# Refining a minibinder against a PEP-CTERM protein

The target is a PEP-CTERM sorting domain-containing protein from Microcoleaceae, possibly just one domain of it. Its site combines strands and loops bearing aromatic, aliphatic, polar and acidic side chains. All structures and outcomes here are predictions, with no binding measurements behind them.

Target sequence: MNTYRKLAVAIAGLTLSFAAIEPDSVHAAVITYDFRVDITTGSLANNTYEGSFNYDDSTLTGIGVEAVGVTEGLFILFDFFGETYTQTDELSFPNFPIAVFNNGNLVGLNYLVADFDNSLDDFSIFSIFGDDTTLLNAGNQFDYQVNSFDSFEGNVTYSLDSPSTSIPEPDGVLGVSLLGITWLLNRAIAFSHHAQITPLRRKAPLI

Starting binder: DLERSNEQLRSAAKLILRHAVQVLRFLAEVRGEPLDPVTAFADRYESALESAEAIEDPEERREALLKVLKSIIEAMQ

Co-folded model of the target and the binder:
């Protein structure tokens, strides 16, 4: 059975497990990771760019290959060349982006943003991904391509923003999960309200 | 020059194709659908890129690469 079939079973299993358990202390939380992109090649080498993502952890079992996506409240902020990108900027939104876990450990994001002109002669693309043999190609690799002659590769480092060792034990969290998702959406809406949802035409400066 | 521009376009097309295949594979797995259509999609566009890359004239190669990239993007929508 290949890795992707295990992922589909794990997702379905998460849903059934949640329904099959009489929750007395079901804990759902919004988990936040920070990430940093360190560019290693081209004229942007040694520059760093920062972001964060957060999601609702209620579907995760910690067993096998699992993914969270937009339906699990995956929210991304990535500051790149003076612009802020979100999960809605993903080329395949809302099916992607995804964050992938293996046995409860973050593997990384699979997140691609592309901007093309009408003729496709002028483009800019950035991607966070893994190698072809990784779980759903999520990982710690970064690539940025522009219709210039430079390629900008980098590495992504993830860190958990709120270590769980100090988190109080919640009791009965189903309503809290909905409130957490609403709060995250309000943060995104507040950014859009104050600055308008920025058109993505100025994604990255030309070098 | 045109050859370097074609290399960038080829690289972009491969990146987009890889992403499209991963999205389609993920959806098929989540929906419990067969992977045969995903494999066929991947094979079709990998073959199209290989054919475009084999064109000797750089202007014709560019046009072919753009056509393949457009087709992949349209197929994702």
């Amino acid at each position: 059975m290949n890795t992707y079939r295990k992922l589909a079973v794990a997702i379905a299993g998460l849903t059934l497990s949640f329904a099959a358990i009489e929750p007395d202390s079901v804990h759902a939380a919004v988990i936040t990771y920070d990430f940093r992109v360190d560019i290693t090649t081209g004229s942007l080498a040694n520059n760093t760019y920062e972001g964060s993502f957060n999601y609702d952890d209620s579907t995760l079992t910690g067993i096998g290959v699992e993914a969270v996506g937009v339906t699990e409240g995956l929210f991304i902020l990535f500051d790149f060349f003076g612009e802020t990108y979100t999960q809605t900027d993903e080329l395949s939104f809302p099916n992607f982006p995804i964050a992938v876990f293996n046995n409860g450990n973050l593997v990384g994001l699979n997140y691609l943003v592309a901007d093309f002109d009408n003729s496709l002669d002028d483009f800019s693309i950035f991607s966070i991904f893994g190698d072809d043999t990784t779980l759903l190609n999520a990982g710690n690799q970064f690539d940025y391509q522009v219709n210039s002659f430079d390629s900008f590769e980098g590495n992504v480092t993830y860190s958990l923003d709120s270590p769980s060792t100090s988190i109080p034990e919640p009791d009965g969290v189903l309503g809290v999960s909905l409130l957490g998702i609403t709060w995250l959406l309000n943060r995104a809406i507040a950014f859009s309200h104050h600055a308008q949802i920025t058109p993505l035409r100025r994604k990255a400066p030309l070098i | 020059d045109l050859e370097r521009s074609n290399e960038q376009l080829r690289s972009a097309a491969k990146l987009i194709l890889r992403h499209a295949v991963q999205v389609l594979r993920f959806l098929a797995e989540v929906r419990g659908e067969p992977l045969d259509p995903v494999t066929a999609f991947a094979d079709r566009y990998e073959s199209a890129l290989e054919s475009a890359e084999a064109i000797e004239d750089p202007e014709e190669r560019r046009e072919a690469l753009l056509k393949v990239l457009k087709s992949i993007i349209e197929a994702m929508q």

The 77-residue binder meets the site with helices 1 and 3. Every substitution below is in the binder, and each step is made from, and compared with, the best design so far.

## 1. What do S5W, A12E and L66N do?

They are predicted to weaken binding greatly and are dropped. In helix 1, Ser5 rests on target Phe149 and Ala12 on target Phe123; in helix 3, Leu66 touches target Leu120. The variant cannot be placed reliably. A charged glutamate may fit poorly in alanine's small, greasy space, though any of the three could be responsible.

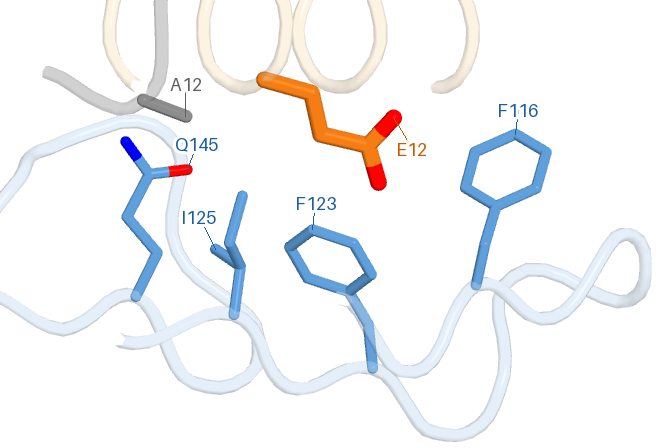
A12E beside target Phe116, Phe123, Ile125 and Gln145, with the old side chain gray, the new one orange and the target's residues blue. Only one of the repeated predictions is pictured each time, with dashes for its possible hydrogen bonds; the text goes by what most predictions agree on, which may be fewer bonds.

## 2. How do S5I, H19M and Q22A fare?

This variant scores far below the starting design and is discarded. Binder His19 hydrogen-bonds to target Glu90 and Asn110 while lying against Phe96 and Leu112, and binder Gln22 hydrogen-bonds to target Asn137. No dependable complex emerges, perhaps because methionine and alanine cannot supply those bonds.

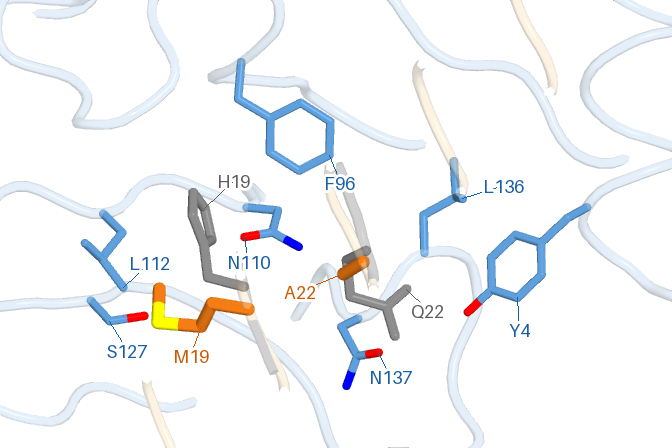
H19M and Q22A near target Phe96, Asn110, Leu112 and Asn137.

## 3. What follows from L15F, Q22Y and R62K?

The result is a much poorer predicted binder, so the start is retained. At binder position 15, leucine touches target Leu112 and Ser127, whereas phenylalanine meets Asp143. Binder Tyr22 finds no steady partner, and Lys62 touches target Leu120 in place of arginine's salt bridge to Asp121. The binder shifts, losing contacts with target Phe96, Asn110 and Phe129. The larger rings may be displacing helix 1.

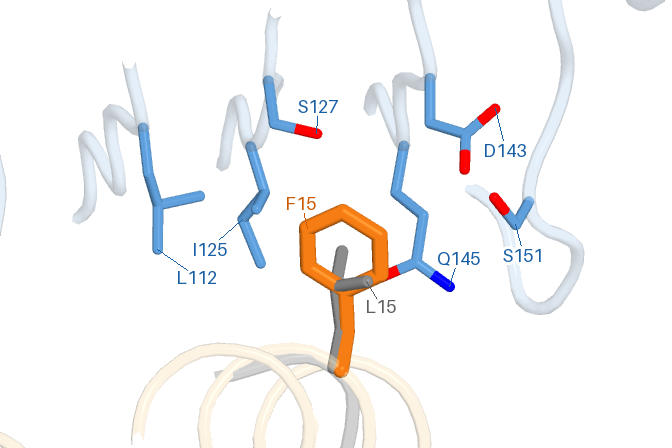
L15F among target Leu112, Ile125, Ser127 and Asp143.

## 4. What about L15F with E29D and V30F?

Predicted binding weakens sharply, and none is kept. The model cannot settle on a placement. Since binder Glu29 and Val30 have no steady target contacts to lose, suspicion falls on the bulky ring replacing Leu15 against the target's strands.

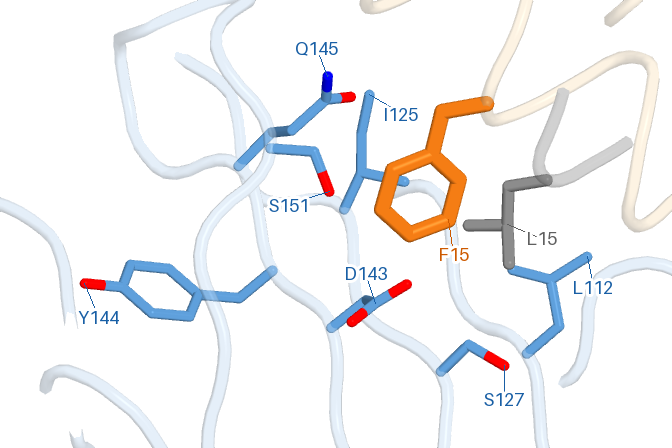
L15F with target Leu112, Ser127, Asp143 and Gln145.

## 5. How does the design respond to R25K, K70G and I73P?

It scores far below the start, which remains the best design so far. Binder Arg25 has no steady partner, but Lys70 and Ile73 lean on target Leu120 and Phe116. Glycine and proline both tend to destabilize helices, so damage to helix 3 may explain why no reliable complex forms in the model.

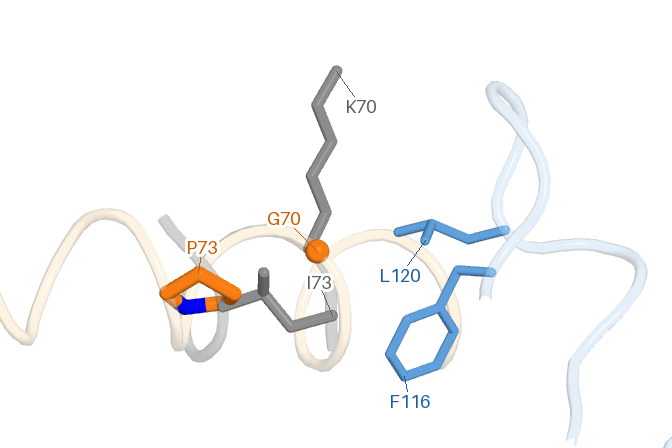
I73P and K70G beside target Phe116 and Leu120.

## 6. What comes of S11R, Q22A and Q77N?

Together they are predicted to strengthen binding, and all are carried forward. Binder Ser11 hydrogen-bonds to target Gln145; the longer, positive arginine instead forms salt bridges with Asp143 and Glu153 and a hydrogen bond to Ser151. Binder Ala22 gives up glutamine's hydrogen bond but nestles against target Phe96 and Asn137. Position 77, at the binder's tail, has no steady contact either way. Elsewhere, binder Arg25 gains target Leu136, and binder Leu69 gains Leu120.

Charge pairing and a closer fit are plausible reasons, though neither is isolated. Q22A also appears in step 2, so that loss more likely involves its companions.

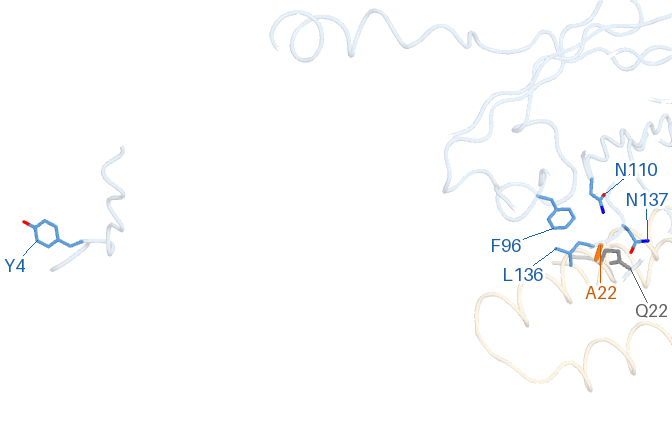
Q22A near target Phe96, Asn110, Leu136 and Asn137.

## 7. Do R11M, L66I and I73V change the picture?

Predicted binding is about the same, and the step 6 design stays. Binder Met11 trades the salt bridges for contact with target Gln145, which loses its hydrogen bond to the backbone of binder Ala12. Binder Ile66 still meets target Leu120, while the shorter Val73 only grazes Phe116. The salt bridges therefore seem dispensable, at least in this combination.

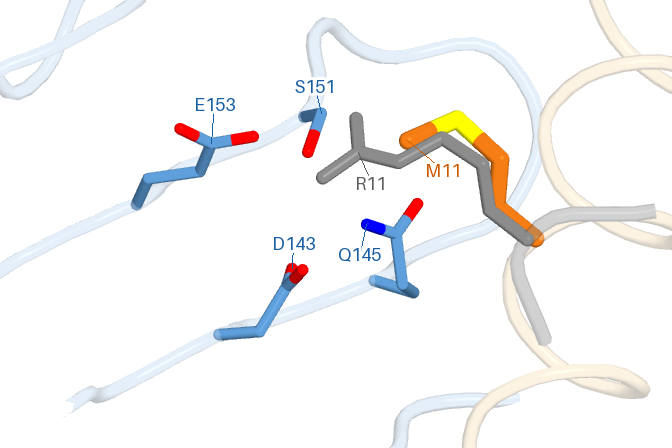
R11M with target Asp143, Gln145, Ser151 and Glu153.

## 8. Where do L15N, I16F and L69I lead?

They give a far poorer predicted binder and are set aside. In the best design so far, binder Leu15 touches target Phe129, Ile16 touches Leu112 and Ile125, and Leu69 touches Leu120. The variant's position is uncertain. A polar amide and a larger ring may both disturb this hydrophobic packing.

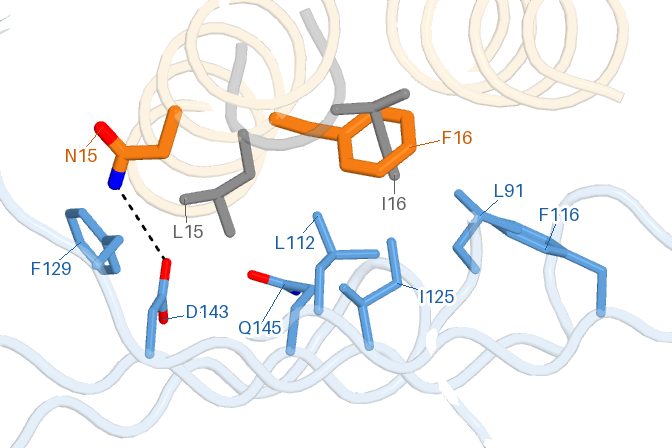
L15N and I16F among target Leu112, Phe116, Ile125 and Phe129.

## 9. What is the effect of S5L, H19I and A22F?

The trio is predicted to weaken binding severely and is dropped, with no trustworthy complex to inspect. Binder Ser5 has no steady contact by now. Isoleucine cannot make binder His19's hydrogen bonds, and phenylalanine may crowd the space Ala22 occupies beside target Phe96 and Asn137.

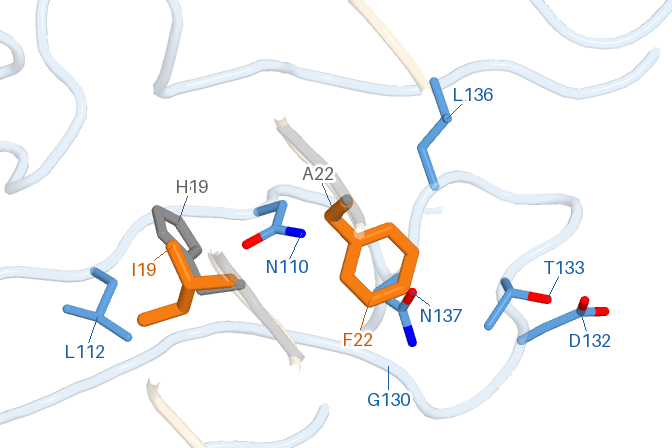
H19I and A22F near target Asn110, Leu112, Leu136 and Asn137.

## 10. How do Q8L, L15F and R62A compare?

They score far below the best design so far and are not adopted. Binder Gln8 lies on target Phe149, and alanine cannot replace binder Arg62's salt bridge to target Asp121. The model finds no convincing placement. L15F has now accompanied large losses with different partners, suggesting that it fits badly, although it is never tested alone.

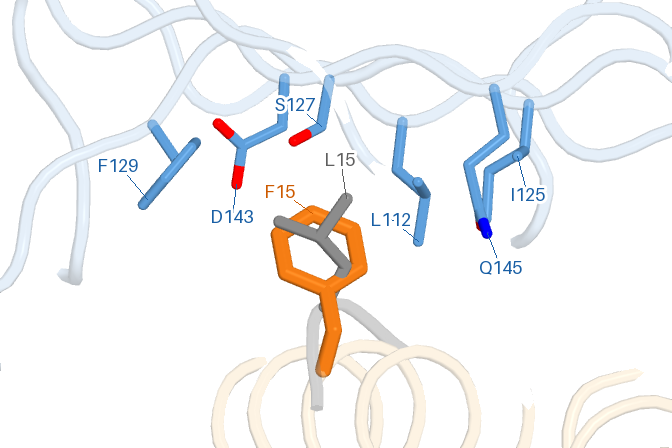
L15F beside target Leu112, Ile125, Ser127 and Phe129.

## 11. What happens with H19T, E29D and I73V?

Predicted binding falls steeply, with no reliable placement, and the variant is discarded. Binder Glu29 only brushes target Leu136, and I73V is tolerated in step 7, which points toward H19T. Threonine is polar but probably too short to span target Glu90 and Asn110, and it lacks a ring to lay against Phe96.

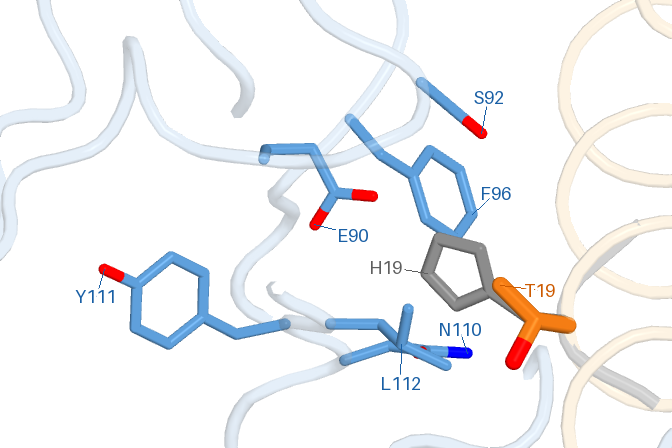
H19T among target Glu90, Ser92, Phe96, Asn110 and Leu112.

## 12. What do R25P, L27G and I73L bring?

This is a much poorer predicted binder, and step 6 still leads. Binder Pro25 loses arginine's contact with target Leu136, and Gly27 barely reaches Asn95, where leucine sits firmly. Binder Leu73 keeps target Phe116 and adds Leu120, while Arg18 gains a backbone hydrogen bond to target Asn137. Proline and glycine within helix 1 are the likelier liabilities.

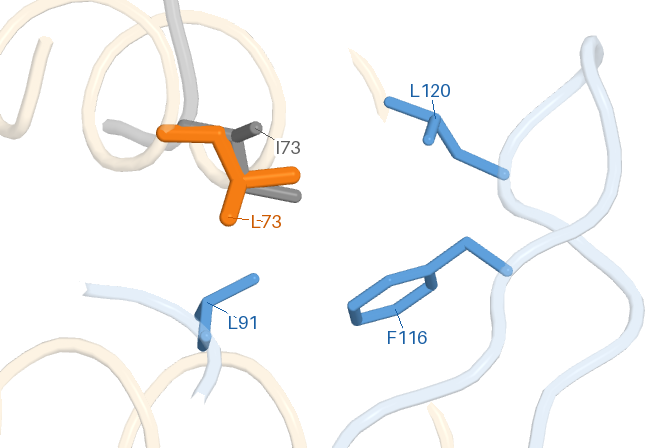
I73L with target Leu91, Phe116 and Leu120.

## 13. How do R4E, Q8V and M76K turn out?

They score about level with the best design so far and are not kept. Binder position 4 goes from grazing target Phe149 to grazing Ser148, and Val8 holds Phe149 while adding Ser148. Where binder Met76 only skims target Leu91 and Ser92, lysine lies against the former and hydrogen-bonds to the latter. Binder Ser5 and His19 gain contacts, but Leu69 loses target Leu120, so the effects may cancel.

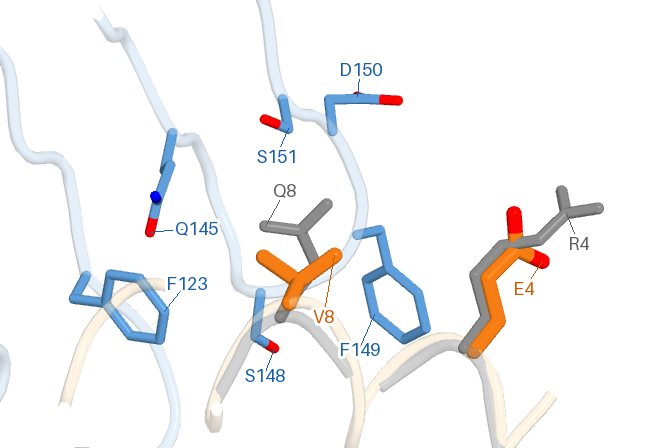
Q8V and R4E near target Ser148, Phe149 and Asp150.

## 14. What results from L66K, I73L and M76K?

These substitutions are predicted to strengthen binding and join the best design so far. Binder Lys66 keeps leucine's contact with target Leu120, adding a salt bridge to Asp121 and a hydrogen bond to the backbone of Ser119. Lysine suits such a loop, with a greasy stem and a positive tip. Binder Leu73 stays on target Phe116, and both Lys76 and His19 gain hydrogen bonds to target Ser92.

L66K is an attractive explanation, since M76K accompanies no net gain in step 13, but the credit belongs to the set. The presence of I73L here also suggests it is not the problem in step 12.

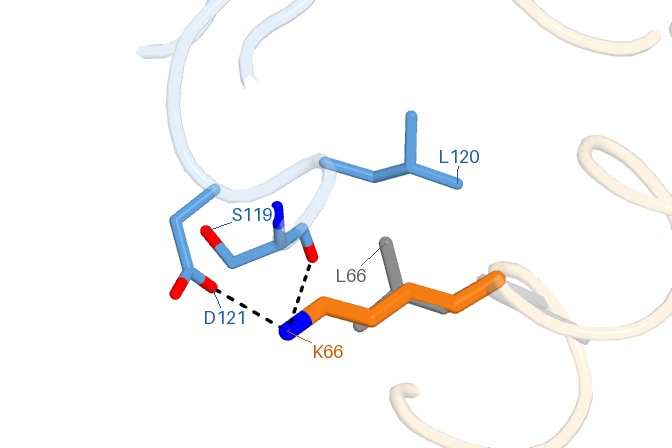
L66K beside target Ser119, Leu120 and Asp121.

## 15. What difference do S5D, Q8A and L15M make?

Predicted binding hardly moves, so the step 14 design stays. Binder Asp5 gains a hydrogen bond to target Ser148, and Ala8 moves from target Phe149 and Asp150 to Gln145, Asn147 and Ser148. Binder Met15 exchanges target Leu112 and Ser127 for Ile125, Phe126 and Asp143. Other contacts reshuffle, including loss of binder Arg18's salt bridge to target Asp131. Flexible, nonpolar methionine may adapt where phenylalanine and asparagine cannot.

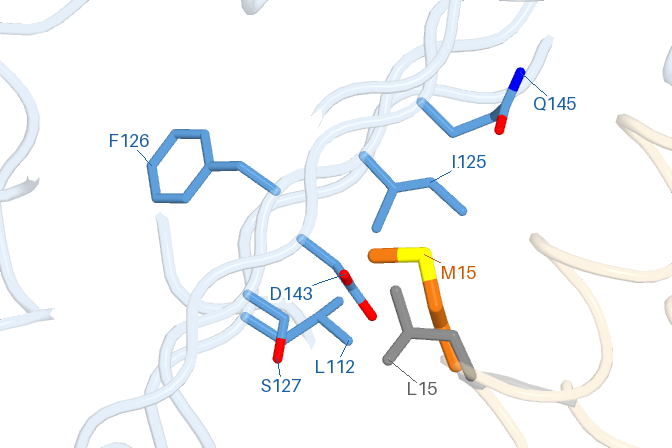
L15M among target Leu112, Ile125, Phe126, Ser127 and Asp143.

## 16. How do S5D, I16V and F26H perform?

The variant is a similar predicted binder and is not carried forward. Binder Asp5 only skims target Ser148. The smaller Val16 keeps target Phe116 but loses Leu112 and Ile125, while binder His26 keeps target Phe96 and Leu136 but loses phenylalanine's reach to Ala67 and Ile98. The contacts do not explain why this thinner packing costs so little.

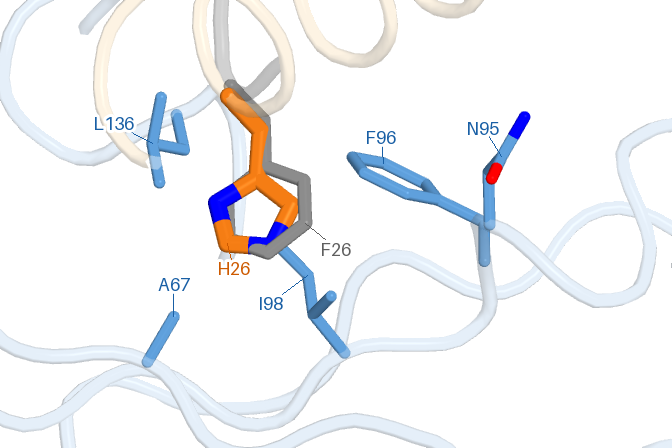
F26H with target Ala67, Phe96, Ile98 and Leu136.

## The resulting design

The best design overall comes from step 14 and carries S11R, Q22A, L66K, I73L, M76K and Q77N. It scores far above the start, and its interface is predicted with confidence.

Final binder: DLERSNEQLRRAAKLILRHAVAVLRFLAEVRGEPLDPVTAFADRYESALESAEAIEDPEERREALKKVLKSILEAKN

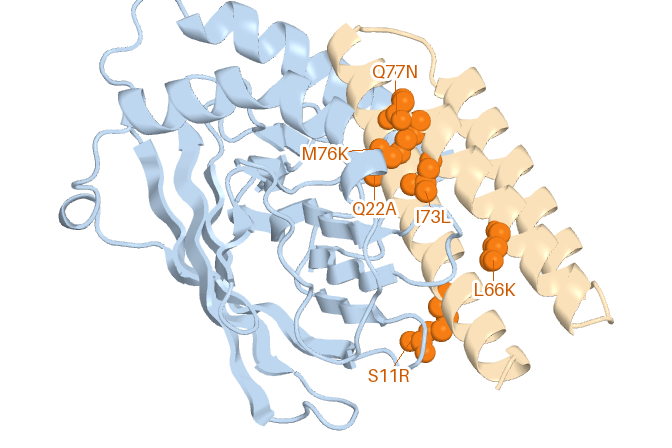
The whole final complex, with the target pale blue, the binder pale orange and side chains that differ from the start as orange spheres.

## What this target wants

With every substitution tested in company, these preferences are inferences. Along binder helix 1, the predictions favor a small Ala12 against target Phe123, leucine or methionine at 15, and isoleucine or valine at 16 over the hydrophobic strands. They favor His19 for its ring and its hydrogen bonds to target Glu90, Ser92 and Asn110; every variant replacing it scores far lower. Near target Phe96, they favor a small Ala22 and a ring at binder position 26.

Around that core, the predictions favor positive side chains facing the target's acids: binder Arg11 near Glu153, though methionine is tolerated, and Arg62 and Lys66 near Asp121. In helix 3, aliphatic residues at 69 and 73 cover target Phe116, and Lys76 reaches Ser92. Binder positions 4, 5 and 8 appear more forgiving.

The predictions argue against large rings at binder positions 15, 16 and 22, a charge at 12, a polar amide at 15, and proline or glycine within either contacting helix.